The target is a BspA family leucine-rich repeat surface protein from an unclassified Spiroplasma.

Target sequence: MWQGPSQFNQDLSTWDVSRVTSMLSVFAGATSFNGNISNWDVSNVTDMLSMFNGSLKFDQDLSKWNVSNVRSVGGMFAGASSFNGNISTWDVSNVRSMSGMFTGCFLFNRDLSNWNVSSVEDMVGTFANTLAFNQDLSTWDVSTNVRIMTGMFAGSVLFDQDLSKWDVSNVLDHTHFAVGSAISNSNKLPKFKNFFINNTI

Starting nanobody, numbered sequentially rather than by an antibody scheme: QVQLVESGGGLVQPGGSLRLSCVDSRSLSSIFLMNWYRQAPGKERELVAALPPGGITYYADSVKGRFTISRDNAKNTVYLQMRDLKPEDTAVYYCNLFDLYDPGRFPWGQGTQVTVSS

In silico complex, binder last:
Amino acid sequence: MWQGPSQFNQDLSTWDVSRVTSMLSVFAGATSFNGNISNWDVSNVTDMLSMFNGSLKFDQDLSKWNVSNVRSVGGMFAGASSFNGNISTWDVSNVRSMSGMFTGCFLFNRDLSNWNVSSVEDMVGTFANTLAFNQDLSTWDVSTNVRIMTGMFAGSVLFDQDLSKWDVSNVLDHTHFAVGSAISNSNKLPKFKNFFINNTI
Amino acid sequence: QVQLVESGGGLVQPGGSLRLSCVDSRSLSSIFLMNWYRQAPGKERELVAALPPGGITYYADSVKGRFTISRDNAKNTVYLQMRDLKPEDTAVYYCNLFDLYDPGRFPWGQGTQVTVSS
Repeated sequence: MWQGPSQFNQDLSTWDVSRVTSMLSVFAGATSFNGNISNWDVSNVTDMLSMFNGSLKFDQDLSKWNVSNVRSVGGMFAGASSFNGNISTWDVSNVRSMSGMFTGCFLFNRDLSNWNVSSVEDMVGTFANTLAFNQDLSTWDVSTNVRIMTGMFAGSVLFDQDLSKWDVSNVLDHTHFAVGSAISNSNKLPKFKNFFINNTI
Repeated sequence: QVQLVESGGGLVQPGGSLRLSCVDSRSLSSIFLMNWYRQAPGKERELVAALPPGGITYYADSVKGRFTISRDNAKNTVYLQMRDLKPEDTAVYYCNLFDLYDPGRFPWGQGTQVTVSS
């Protein structure tokens, strides 16, 4: 939808997006964008893939967004290095992929402990290079559908939460799950199976 | 198959320069998060530099002003230009690329050794 240069930073607060069903890459590469969209009615949106990919200055409170129909948030905030907006309230129960959702979100550190992630299949790099993130995720149910956790916390230098009680018995690929994190090589790691995948932590 | 190959390491005197290269068999025209990590002897692997898609670069405090991450899409290459090298920069350096549209892939290379003599 938007494919302009990095200078897009208009006040979009009065736009009626209530009929929009896809926000695919809408602000991707909008490096100056920090417009107030906190009151957008996104309740019909099903796809937020890469919506703020590379939106370097974006940092708006999205706690009022109804995302309950969203199925994909892959790369949604990837490279949104200033983002720390409140999304703690989101109903993510229909989300299937969180691949790269917060990759490179250098300031992000919001409480996600109440998120229902049981429908998620893919958590590749979800928190990779989140330099400030250290919220308790021990309550997440990753047992049902998650198959891939490759690099999920790679480079999350401050992440130091205990994930040892996660049921990861269905995870097939956990290569470099937490390399460069505070839990690397610690008893806080999930107890991954290593029987036919040549993976390292 | 995706293969990452780092090169450009070596032995250098303090104050010297090296340019590390990371070649990826995939086209870099896709949206990637590109990283350099290092692992010094006896230390955990640490993030040194990151280049998000369309974004402001990250540098670890220990290398700010001395290291520069960049990309050349025509050559499918990510670079780490290192200047004013110090003995504490001695490590194996790894590149890593994350392709947001290929969720099964988070490849690492085998690394390249940088040794700064004292």

Every structure and outcome described here is a computational prediction, not a measurement.

The first variant makes the edit Y101R in the binder's CDR3, where the tyrosine hydrogen-bonds to target S50. It comes out ahead in the prediction and becomes the parent, the design on which further edits are made. The arginine has no stable partner on the target, and binder I31 loses its contact with target N53. The contacts do not explain the gain, though they suggest that the bond to S50 is dispensable.

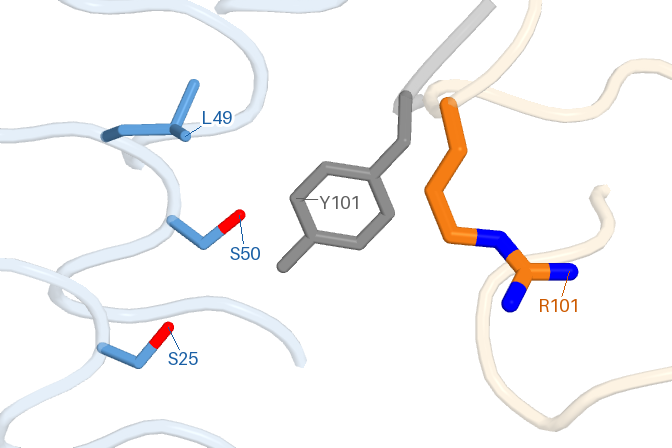
Y101R near target S25, L49 and S50, with the old side chain in gray, the new one in orange and target residues in blue. The close-ups each come from a single predicted structure, whose polar contacts are dashed; only those that persist from model to model count as bonds in the text.

P52D replaces a CDR2 proline that rests against target F106. The edit is predicted to boost binding greatly and is carried forward. The aspartate keeps that contact and adds a hydrogen bond to target S81. Elsewhere, binder I56, Y58 and F98 gain contacts with target F106, V157 and A128, respectively. A carboxylate is a good acceptor for a serine hydroxyl, and this bond, perhaps with the release of proline's backbone constraint, may seat the loop better.

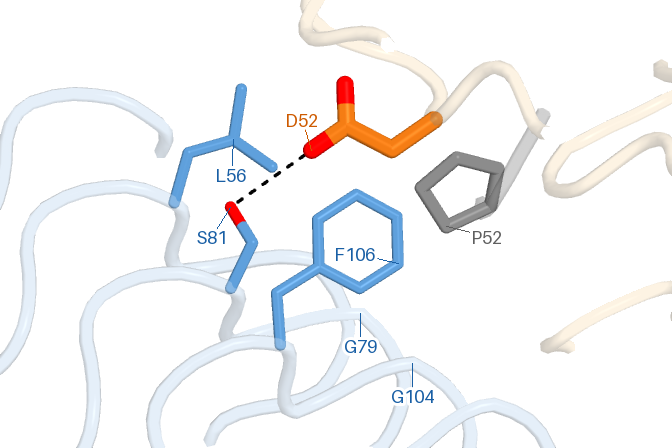
P52D beside target S81, G104 and F106.

In CDR3, L100R changes a leucine that lies against target A78, G79 and T103 while its backbone hydrogen-bonds to target N53. The variant is far less likely to bind, by the model, and the parent stays. The arginine only leans on N53, without the backbone bond. Binder F32 picks up A78 and T103, but binder P103 loses target G100 and binder W108 loses target V179. A long, charged side chain probably fits poorly on this patch of small residues.

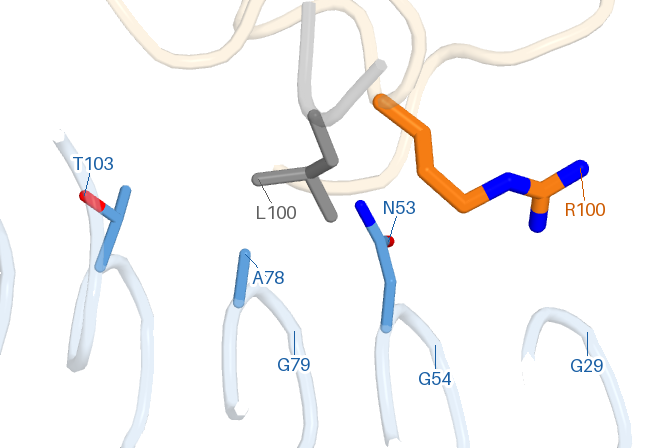
L100R with target N53, A78, G79 and T103.

G54P puts proline in place of a CDR2 glycine that just grazes target L56. This is predicted to be severely damaging and is dropped. The proline makes fuller contact with L56, while binder L33 trades target N129 for T103. Glycine can adopt backbone angles that proline cannot, so a strained turn may cost more than the added packing returns.

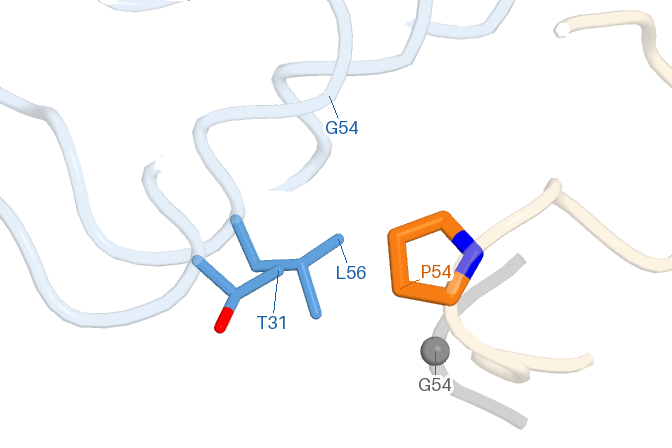
G54P near target T31, G54 and L56.

The next variant combines D52G and G54N in CDR2. In the parent, the aspartate bonds to target S81 and touches target F106, and the glycine brushes target L56. The pair is expected to hurt, so neither edit is kept. Binder G52 hardly reaches F106, while N54 contacts L56 and takes over the bond to S81. Binder L33 shifts from target N129 to T103 and G104. Reaching S81 from another position apparently does not replace the parent's arrangement, although the effects of the two edits cannot be separated.

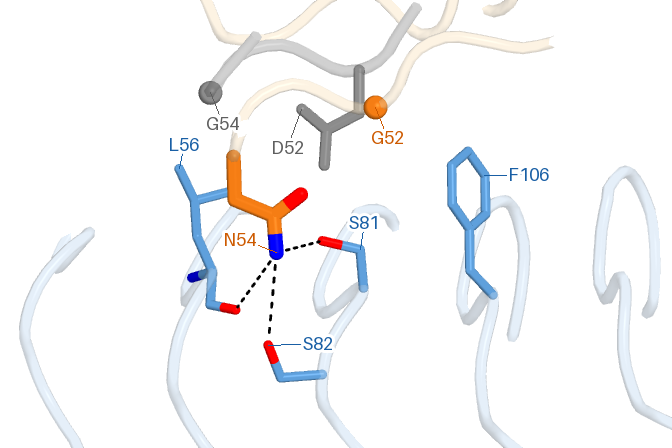
D52G and G54N with target L56, S81 and F106.

F98I and R101F are made together in CDR3. Binder F98 sits against target T103 and A128, and R101 makes only glancing contact with target N53. The combination is predicted to be advantageous and becomes the new parent. The smaller I98 lightly touches target T103 and N129, while F101 lays its ring against target A28 and N53. The gain could come from less crowding at 98 or from new packing at 101, and this variant alone cannot say which.

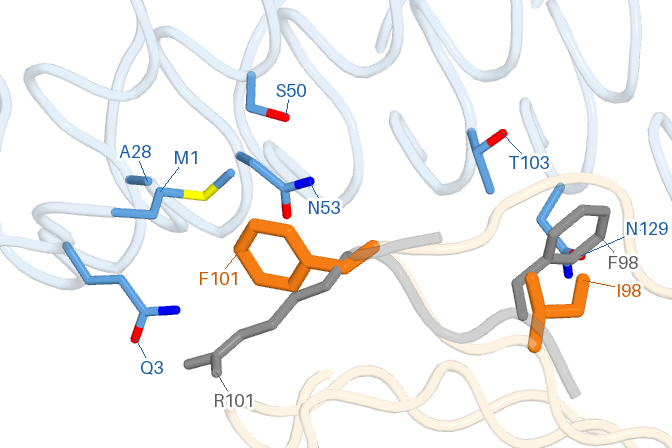
F98I and R101F with target A28, N53, T103 and N129.

Y58K swaps a CDR2 tyrosine that covers target L131 and V157 for lysine. It comes out behind in the prediction and is not adopted. The lysine touches target F106 and L131 but no longer V157. Its flexible chain and charged tip are probably a poorer match for these hydrophobic side chains than a broad aromatic ring.

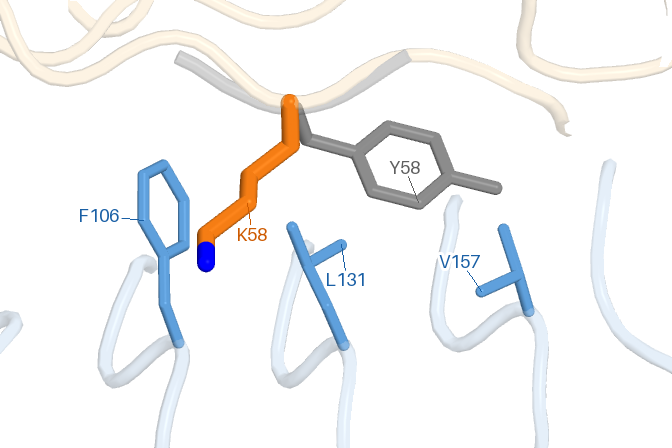
Y58K beside target F106, L131 and V157.

Another variant pairs Y58K with I56V, changing both the tyrosine over target L131 and V157 and a CDR2 isoleucine that touches target F106. The edits are predicted to diminish binding, and the parent is unchanged. The valine still reaches F106, and the lysine makes the same contacts as before. Y58K alone could account for the loss, and shortening residue 56 does not rescue it.

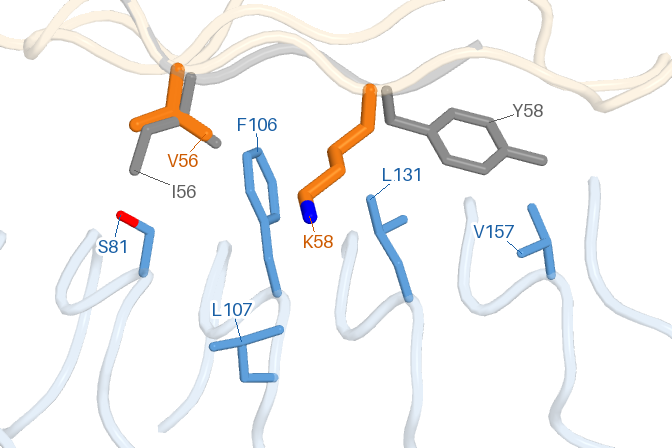
I56V and Y58K with target F106, L131 and V157.

N35Y and L100I alter CDR1 and CDR3 at once. Binder N35 hydrogen-bonds to target N129, while L100 covers target A78 and G79 and bonds to target N53 through its backbone. This variant falls far behind in the prediction and is discarded. Y35 contacts target F106, N129 and L131 and bonds to the N129 backbone, and binder Y37 also gains a bond to N129. However, I100 moves onto target N53 and G54 without its backbone bond, binder L33 loses target F106 and N129, and binder E44 loses its bond to target N185. The new contacts seem to come at the expense of more valuable ones, and either edit could be responsible.

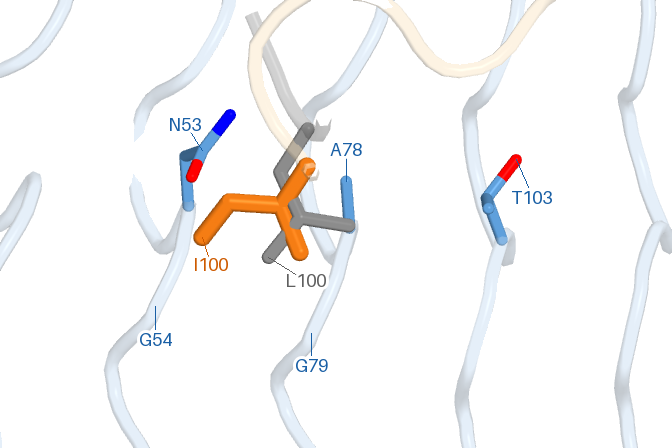
L100I with target N53, G54, A78 and G79.

L33F enlarges a CDR1 leucine nestled among target T103, G104, F106 and N129. The edit is expected to hurt badly, so leucine stays. The ring keeps T103 and G104 and reaches target G79, but gives up F106 and N129. It is probably too wide and rigid for the space that the branched leucine fills.

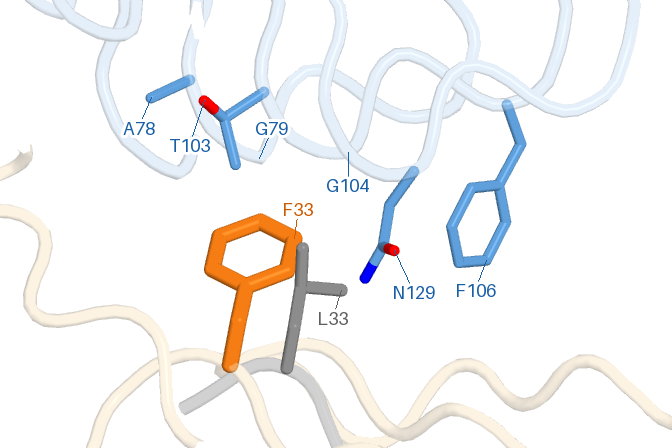
L33F among target G79, T103, G104, F106 and N129.

F101R returns arginine to the CDR3 position where phenylalanine contacts target A28 and N53. The edit is predicted to be tolerated, with no clear change either way, and the parent keeps F101. The arginine only skims N53, so the ring's packing appears to add little. Because this variant retains I98, it also suggests that F98I supplies most of the gain from the earlier paired edit.

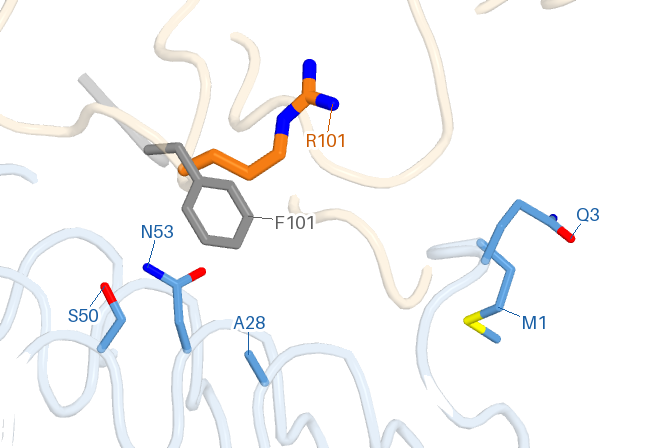
F101R near target A28, S50 and N53.

A50V and F106N come next. Binder A50, in CDR2, is in marginal contact with target F106 and N129. The binder's own F106, in CDR3, lies across target G125, A128, G151 and A154. By the model, the variant is much less likely to bind, and it is set aside. V50 meets target F106 more fully, but N106 holds no lasting contact. Glycines and alanines offer a flat surface suited to an aromatic ring, so uncovering it is a plausible cause, though the valine may contribute.

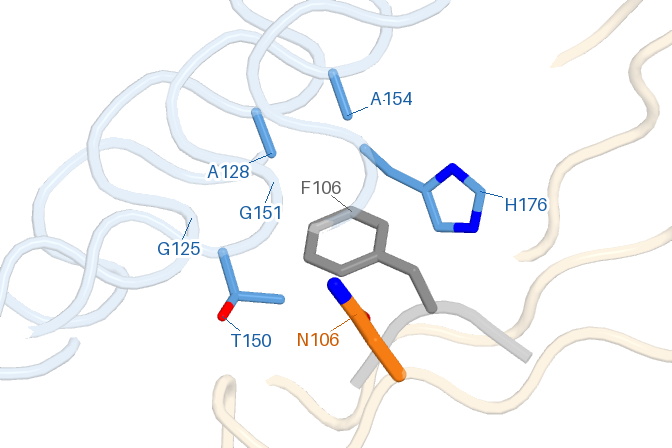
Binder edit F106N with target G125, A128, G151 and A154.

A50T and F106Y revisit the same binder residues, the alanine near target F106 and N129 and the ring on the glycine and alanine patch. Together they are predicted to diminish binding sharply, and neither is retained. T50 touches target F106 and bonds to N129, yet Y106 fails to settle on the target, and binder P103 loses target G100. The patch may have no room or partner for the tyrosine hydroxyl. Both of these paired variants also put a branched residue at 50, so crowding there remains another explanation.

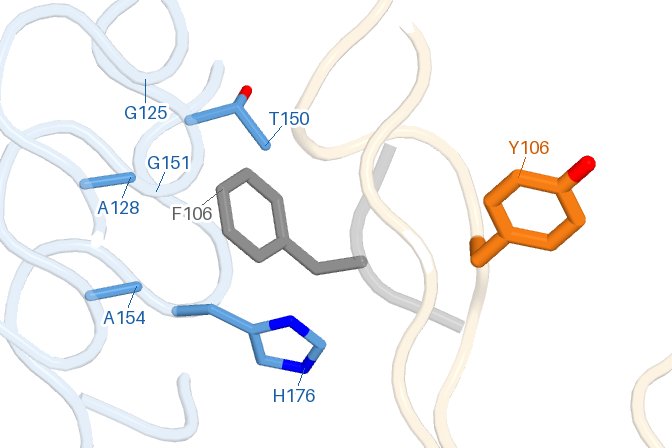
Binder edit F106Y with target G125, A128, G151 and A154.

G54F places an aromatic ring at the CDR2 glycine on the edge of target L56. It is predicted to be highly damaging, and the glycine is kept. The phenylalanine finds no consistent contact, and binder D52 loses both its bond to target S81 and its contact with target F106. As with the other replacements at 54, the likely reading is that this turn needs glycine's small size or backbone freedom.

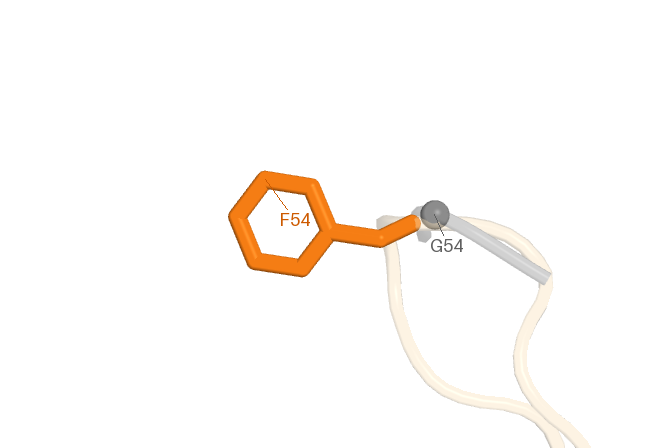
G54F, with the parent laid onto the variant's pose and no target residue close enough to draw.

L33K introduces a charge at the CDR1 leucine surrounded by target T103, G104, F106 and N129. The variant comes out far behind in the prediction, and the parent stands. The model cannot place it on the target with confidence, so its contacts are unknown. The cost of burying a charged amine in a snug, uncharged site is a possible reason.

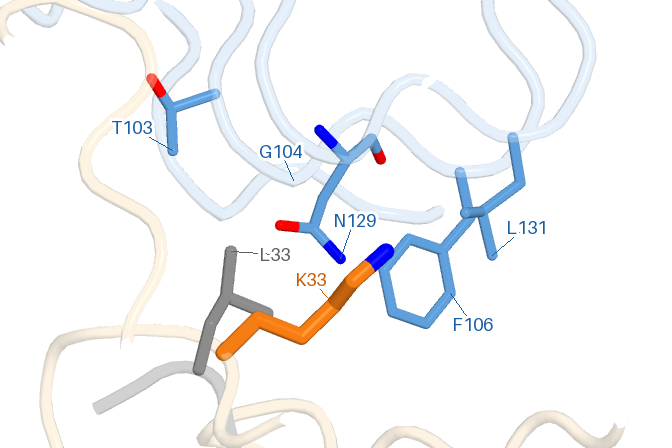
L33K laid onto the parent's pose, beside target T103, G104, F106 and N129.

The best design overall carries P52D, F98I and Y101F. It comes out far ahead of the starting nanobody in the prediction, and its interface is modelled with confidence.

Final sequence: QVQLVESGGGLVQPGGSLRLSCVDSRSLSSIFLMNWYRQAPGKERELVAALDPGGITYYADSVKGRFTISRDNAKNTVYLQMRDLKPEDTAVYYCNLIDLFDPGRFPWGQGTQVTVSS

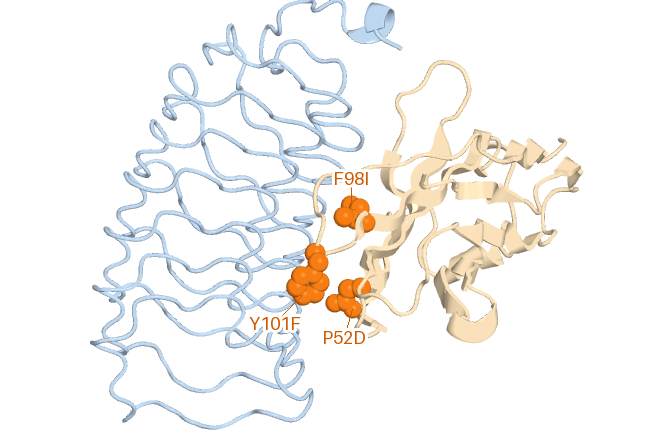
The final complex, with the target in pale blue, the binder in pale orange and the side chains that differ from the start as orange spheres.

For this target, the predictions favor closely fitting hydrophobic side chains on its loops, supported by hydrogen bonds. Leucine is preferred at binder 33, against target T103, G104, F106 and N129, and at binder 100, over target A78 and G79 with a backbone bond to N53. In CDR2, they favor aspartate at 52 to reach target S81, glycine at 54, and tyrosine at 58 over target L131 and V157. Binder F106 on the flat glycine and alanine patch, N35 bonded to target N129, and the small A50 all look worth keeping, although they are changed only in paired edits. Isoleucine appears preferable to phenylalanine at binder 98, while 101 accepts phenylalanine or arginine. The unedited framework residues Y37, E44, R45, L47 and W108 complete the modelled interface around target G155, V157, H176, V179 and N185.

The predictions disfavor positive charge at binder 33, 58 or 100, an aromatic ring at 33, and a rigid or bulky residue at 54. They also warn against gaining a contact at the price of established ones, since several variants add packing or a hydrogen bond and still come out behind.